# Antibody Fv variants against a KTSC domain-containing protein

The target is a KTSC domain-containing protein from Sphingobacteriales.

Target sequence: MPSAVIKSYRYDGDTQIFEVVYHSGKVYHYLNVPESEYRLFKATMVKGIWFNRHIKNKYAFKEVTPGLNQTDLFTT

Starting Fv, with VH and VL each numbered sequentially: VH: QVQLVQSGAEVKKPGASVKVSCKASGYTFTDLSMNWMRQAPGQGLEWMGWISDIFDQITYADKFQGRVTFTLDTSISTAYMELSRLRSDDTAVYYCARKRPNSGTNALAYWGQGTLVTVSS VL: DVVMTQSPLSLPVTLGQPASISCRSSQSVYNIYGITYLHWYLQKPGQSPQLLIYLVSNRASGVPDRFSGSGSGTDFTLKISRVEAEDVGVYYCMQRLGITYTFGQGTKLEIK

Backbone model:
Amino acid sequence: MPSAVIKSYRYDGDTQIFEVVYHSGKVYHYLNVPESEYRLFKATMVKGIWFNRHIKNKYAFKEVTPGLNQTDLFTT
Amino acid sequence: QVQLVQSGAEVKKPGASVKVSCKASGYTFTDLSMNWMRQAPGQGLEWMGWISDIFDQITYADKFQGRVTFTLDTSISTAYMELSRLRSDDTAVYYCARKRPNSGTNALAYWGQGTLVTVSS
Amino acid sequence: DVVMTQSPLSLPVTLGQPASISCRSSQSVYNIYGITYLHWYLQKPGQSPQLLIYLVSNRASGVPDRFSGSGSGTDFTLKISRVEAEDVGVYYCMQRLGITYTFGQGTKLEIK
């Protein structure tokens, strides 16, 4: 199966939570992702490949269910 | 180890602006993140907001939105807080503080010494 | 707009006696990650605040074990099992909800 394609991302360096939004509409939060790891992700030219190799299979994660009344760490 | 050193005390007139600096040392430049707080005389701590350059985040507390600006100069590891249109009730000690680098706890482990800003006519 | 309410605001205590400080959030704190970003700080007279307890119940480095934190949801407590003279100061709870932080009003602990 083809890898999911990242549509957008956000990182909260204060809590080390990395949010990834895929073009499928799925949203994941990866936990305890160090600032240094995010910095390397931000700098790479091959974000999808790099993410799959260094973050996706390394850090615990939760799929975020949109539309429920929960505290959202990524309010703008 | 980690040290936050703030600029000296300031006396300002109502309507002026003040810019407080906070120089960080004792950690790498993988991120330059800073929280700002203030404490009016005899009053409690009040969070003003937070900035980070590497994480593309800046948040101003609602009370200060439109009057406060946070900036960073990563070349000298210094954060700045500028508060404009000063009023007498802006008289306070202003603090910078930050979490432990590479920690996910967000607890403010390191604090500057504070900068007294006095606003009087 | 979360309000953190501390009680009591003034806490005179006899040396060697226990002390208890409450911190209550105006909104139910829900965290889908199982993490509560609730911290306690002590500001001793004439000093900057210092971290005392992080993530509800963890003591910061160098903090004596007579200090403990507990709580969940909207109600959090800082306890001192036996107050010493060096514990004098103002205690603040602080919590992150969403992308903003809120301090309680502070509890001034002083020796009777």

All structures and binding effects described here are computed, not measured.

Round 1. VH Lys99Pro/VL Tyr30Val underperforms the starting design in silico and is dropped. VH Lys99 forms a salt bridge with target Glu35 and hydrogen-bonds to the Gly13 backbone, while VL Tyr30 rests against target Gln70. The variant cannot be placed reliably on the target. Losing the lysine's charge is a plausible cause, but the two mutations are not separated.

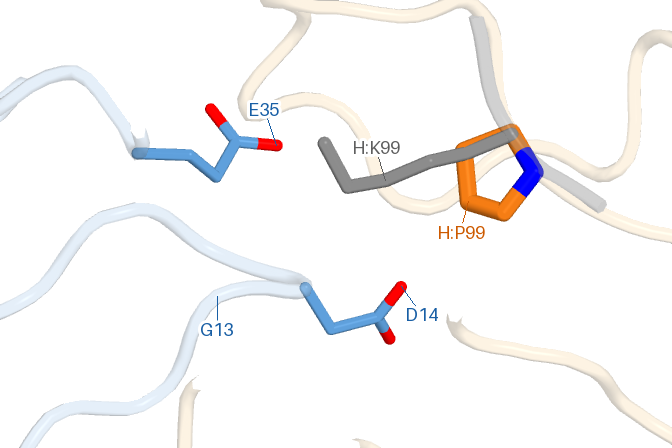
VH Lys99Pro overlaid on the starting pose near target Gly13, Asp14 and Glu35, with the old side chain gray, the new one orange and target residues blue. Each close-up shows one of several predicted models, with close polar atoms joined by dashes; the description keeps to bonds found in a majority of the models.

Round 2. VH Phe55Thr/VL Val29Leu is predicted to be advantageous and becomes the best design so far. VH Thr55 keeps the phenylalanine's contacts with target Tyr11 and Tyr38 but gives up Gly13 and Glu35. VL residue 29 makes no lasting contact in either form, although nearby VL Asn31 now meets target Thr71. The contacts do not clearly explain the gain.

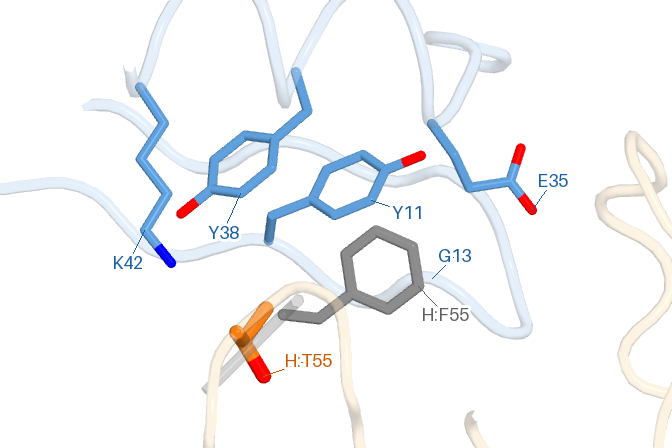
VH Phe55Thr with target Tyr11, Gly13, Glu35 and Tyr38.

Round 3. For VH Trp50Ser/VL Tyr101Ile, the predicted effect is strongly negative, and neither mutation is kept. Both original residues engage target Asp14, the tryptophan through packing and the tyrosine through a hydrogen bond. No dependable binding geometry emerges, possibly because serine offers little surface and isoleucine has no hydroxyl for the carboxylate.

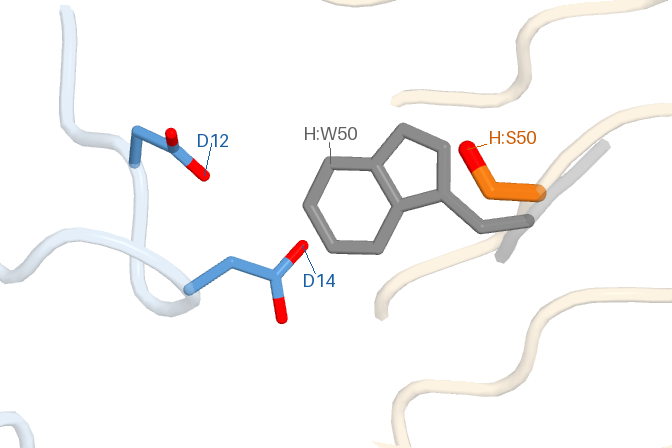
VH Trp50Ser with target Asp12 and Asp14.

Round 4. VH Asp31Asn is predicted to be tolerated, with no clear gain, so the best design so far stands. The aspartate lies near the like-charged target Glu35, whereas the neutral amide hydrogen-bonds to it. This apparent benefit may be offset by lost packing between VH Lys99 and target Gly13.

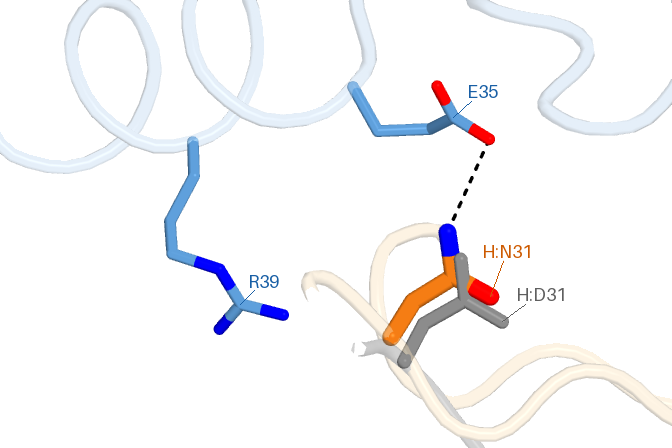
VH Asp31Asn with target Glu35 and Arg39.

Round 5. The VL Arg96Phe variant is predicted to bind more weakly and is set aside. Arginine forms a salt bridge with target Asp12 and a hydrogen bond to the Leu73 backbone. Phenylalanine lies against target Thr15 and Leu73, but this packing seems a poor substitute for a positive charge beside an acidic surface.

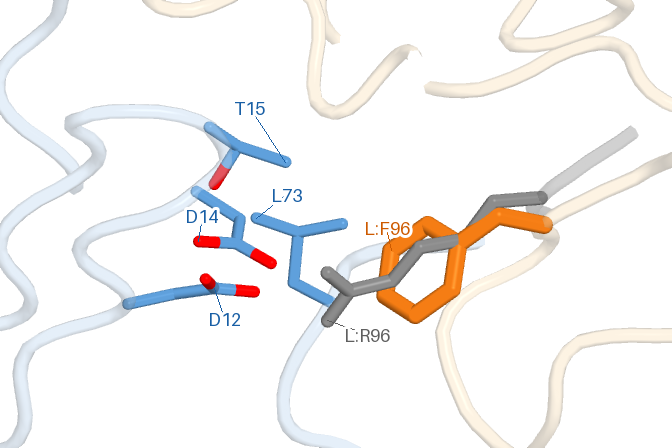
VL Arg96Phe with target Asp12, Asp14, Thr15 and Leu73.

Round 6. VH Ser103Asp/VL Tyr33Thr underperforms by a wide margin in silico and is discarded. VL Tyr33 nestles among target Ile17, His29, Leu31, Asp72 and Leu73 and hydrogen-bonds to His29, while VH Ser103 grazes target Asp14 and Glu35. The variant's placement is uncertain. Threonine is probably too small to cover the tyrosine's patch, and the new aspartate may be repelled by the nearby acids.

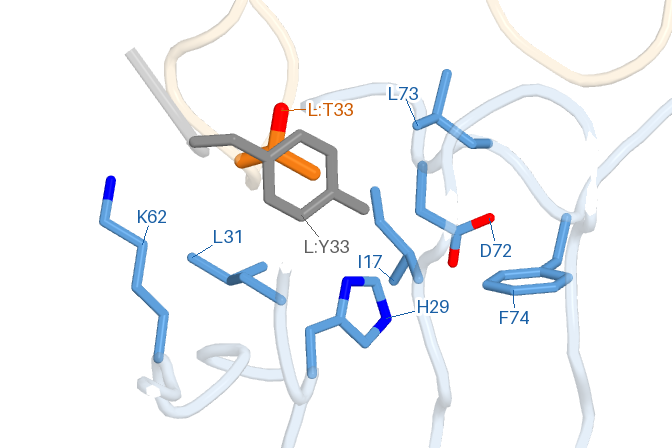
VL Tyr33Thr with target Ile17, His29, Leu31, Asp72 and Leu73.

Round 7. VH Ser33Asn/VH Gln57Glu outperforms the best design so far in silico and replaces it. VH Asn33 reaches and hydrogen-bonds to target Asp14, where the shorter serine has no persistent contact. VH Glu57 exchanges a glancing contact with target Tyr11 for a salt bridge with Arg10. VH Asp31 also trades its proximity to target Glu35 for a salt bridge with Arg39, although VH Trp50 loses its packing against target Asp14. Better polar complementarity is the likely explanation.

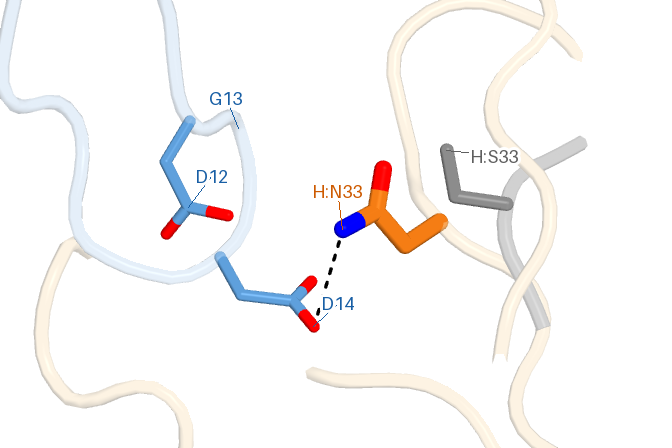
VH Ser33Asn with target Asp12, Gly13 and Asp14.

Round 8. VH Glu57Gln/VL Tyr30Ser is predicted to be highly damaging and is not adopted. Glutamine lacks the charge to pair with target Arg10, and VL Ser30 loses the tyrosine's faint contact with target Thr71. The hydrogen bond from VH Asn35 to target Asp14 also disappears. The lost salt bridge probably matters, though the tyrosine may also support its own loop.

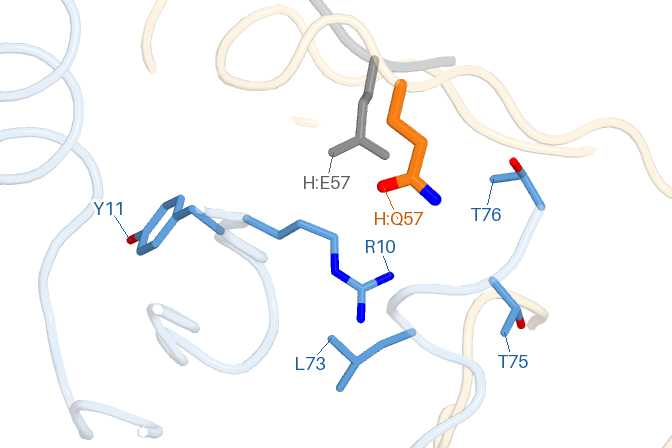
VH Glu57Gln with target Arg10 and Tyr11.

Round 9. VH Gly104Val has a large negative predicted effect, so glycine stays. The glycine backbone hydrogen-bonds to target Gln16, whereas valine contacts target Asn32 instead. The links from VH Asp31 to target Arg39 and from VH Lys99 to the target Gly13 backbone are lost too, suggesting that a branched side chain disturbs the fit of CDR-H3.

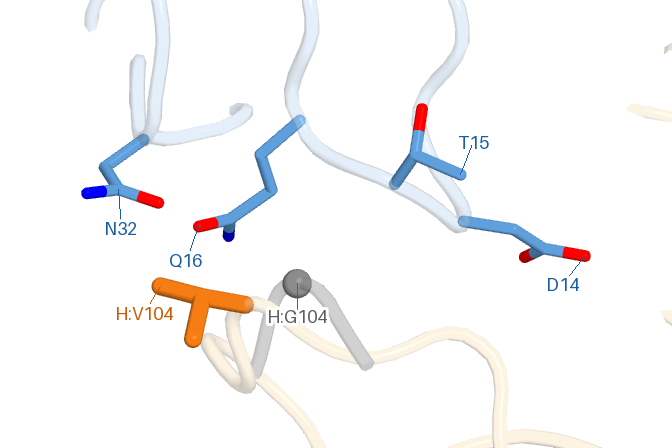
VH Gly104Val with target Asp14, Thr15, Gln16 and Asn32.

Round 10. With VH Thr55Phe/VH Ser103Thr, the Fv is predicted to bind more weakly, and the pair is dropped. Phenylalanine adds target Asp12 and Gly13 to the existing Tyr11 and Tyr38 contacts, while VH residue 103 remains marginal. Together with round 2, this suggests that threonine suits VH position 55 better despite covering less surface, although neither round isolates it.

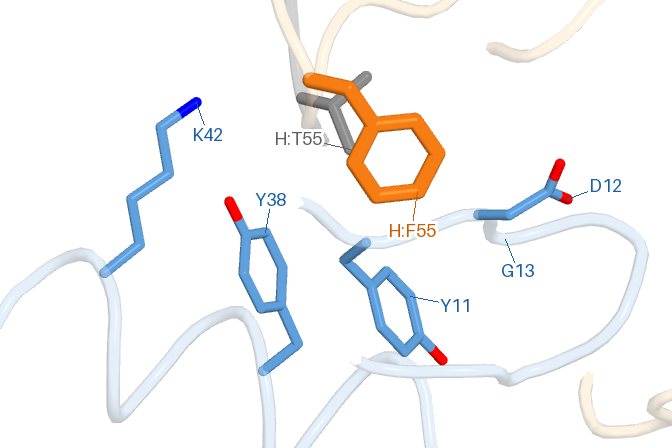
VH Thr55Phe with target Tyr11, Asp12, Gly13 and Tyr38.

Round 11. VH Asn33Ala/VL Tyr101Asn underperforms severely in silico and is rejected. Both original side chains hydrogen-bond to target Asp14, and neither shorter replacement holds a contact. The Fv shifts on the target, and VH Asn35 also loses its bond to Asp14, consistent with this polar network anchoring the complex.

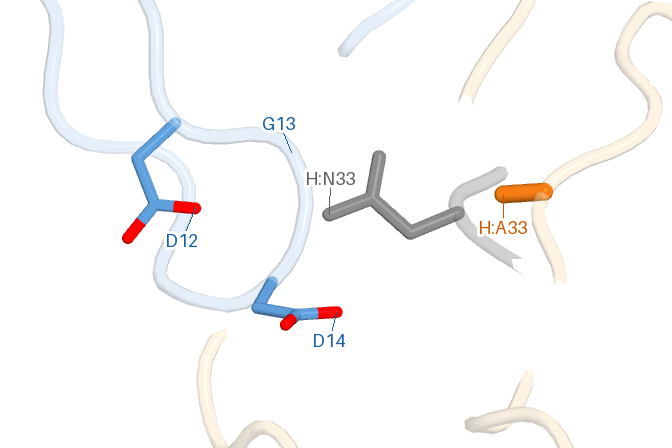
VH Asn33Ala with target Asp12, Gly13 and Asp14.

Round 12. The predicted effect of VH Ile54Leu/VL Ile99Leu is positive, and both mutations are carried forward. VH Leu54 retains contact with target Tyr11, Glu35 and Tyr38 and adds Arg39. VL Leu99 retains target Leu73 and Phe74 and adds Asp12. Leucine branches farther from the backbone and may fit one or both sites better, even though VH Asp53 loses a salt bridge with target Arg39.

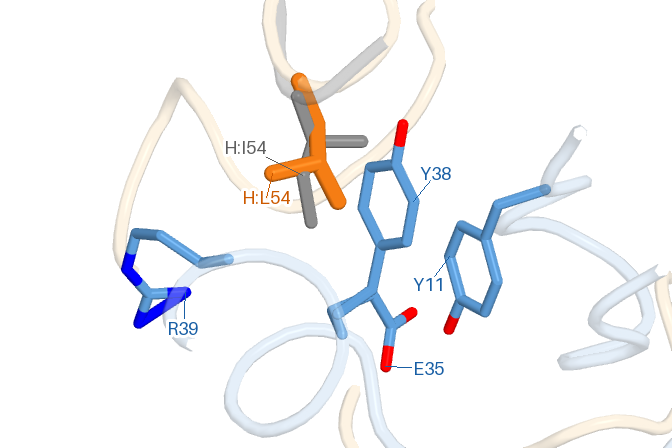
VH Ile54Leu with target Tyr11, Glu35, Tyr38 and Arg39.

Round 13. VL Ile32Ser/VL Gly98Met is predicted to be damaging, leaving the best design so far unchanged. VL Ile32 lies against target Gln70 and Asp72 and shares a main-chain hydrogen bond with Thr71. Serine replaces these interactions with hydrogen bonds to Asp72, while VL Met98, like the glycine, only skims the target. VL Tyr33 also loses contact with target Leu73. The new polar bonds apparently fail to repay the lost packing.

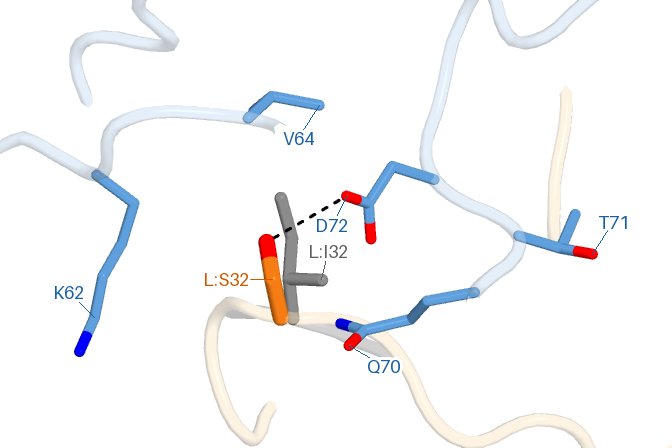
VL Ile32Ser with target Gln70, Thr71 and Asp72.

Round 14. The VH Asn106Ala variant is predicted to bind more tightly and becomes the best design so far. Alanine keeps the main-chain hydrogen bond and packing with target Asp14 but no longer touches Thr15. The VH Ser103 backbone gains a hydrogen bond to target Gln16, so the smaller side chain may let the loop settle more favorably.

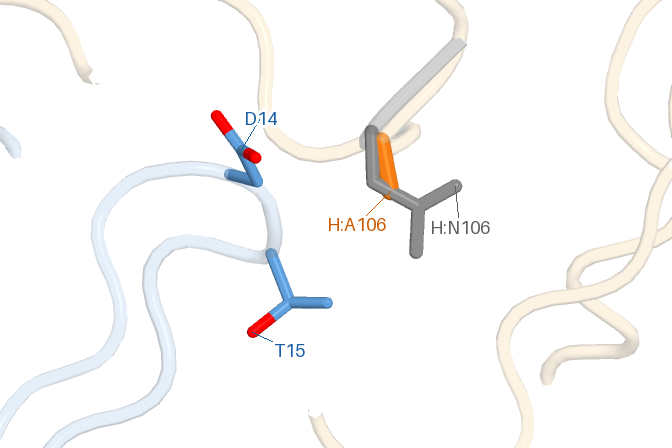
VH Asn106Ala with target Asp14 and Thr15.

Round 15. VH Gly104Leu/VL Gly98Tyr greatly underperforms in silico and is not retained. The VH glycine brushes target Asp14, Thr15 and Gln16, and the VL glycine brushes target Leu73 and Thr76. No reliable complex is obtained with the bulky replacements. Crowding or strain at VH position 104 would agree with round 9, but the tyrosine may contribute.

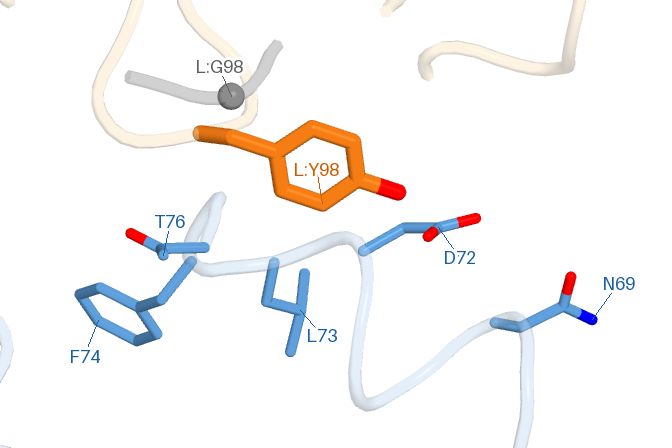
VL Gly98Tyr with target Asp72, Leu73, Phe74 and Thr76.

Round 16. For VH Lys99Pro/VH Ala106Gly, the predicted effect is strongly negative, and the pair is discarded. Proline still touches target Asp14 but loses the Glu35 salt bridge and the hydrogen bond to the Gly13 backbone. Glycine keeps its main-chain bond to target Asp14 without alanine's packing. As in round 1, removing the lysine is a likely cause but is not tested alone.

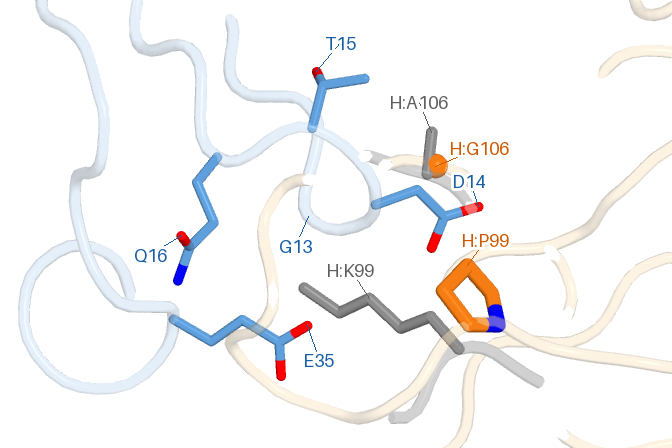
VH Lys99Pro/VH Ala106Gly with target Gly13, Asp14, Gln16 and Glu35.

The best design overall is that of round 14, which far outperforms the start in silico and has a confidently modelled interface. It carries Ser33Asn/Ile54Leu/Phe55Thr/Gln57Glu/Asn106Ala in VH and Val29Leu/Ile99Leu in VL.

Final sequence: VH: QVQLVQSGAEVKKPGASVKVSCKASGYTFTDLNMNWMRQAPGQGLEWMGWISDLTDEITYADKFQGRVTFTLDTSISTAYMELSRLRSDDTAVYYCARKRPNSGTAALAYWGQGTLVTVSS VL: DVVMTQSPLSLPVTLGQPASISCRSSQSLYNIYGITYLHWYLQKPGQSPQLLIYLVSNRASGVPDRFSGSGSGTDFTLKISRVEAEDVGVYYCMQRLGLTYTFGQGTKLEIK

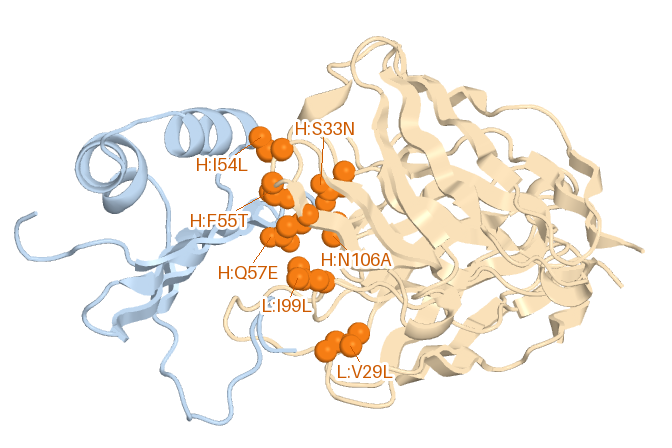
The final complex, with the target pale blue, the Fv pale orange and side chains that differ from the start as orange spheres.

The predictions favor a binder that surrounds target Asp14 with polar side chains, here VH Asn33, VH Asn35 and VL Tyr101, and with the backbone of a small residue, VH Ala106. They also favor complementary charges: VL Arg96 for target Asp12 and Asp14, VH Lys99 for target Glu35, and VH Glu57 for target Arg10. In the final model, VH Asp31 and VH Asp56 extend this pattern to target Arg39 and Lys42, respectively.

For packing, the preferred designs place VH Leu54 and the compact VH Thr55 against target Tyr11 and Tyr38. The aromatic VL Tyr33 covers target Ile17, His29 and Leu31, while the aliphatic VL Ile32 and VL Leu99 hold the target loop from Gln70 to Phe74. Many of these preferences rest on paired mutations, so individual contributions remain uncertain. The predictions disfavor bulk in place of VH Gly104, loss of the positive charges at VL Arg96 and VH Lys99, and smaller replacements for the aromatic residues in and around the interface.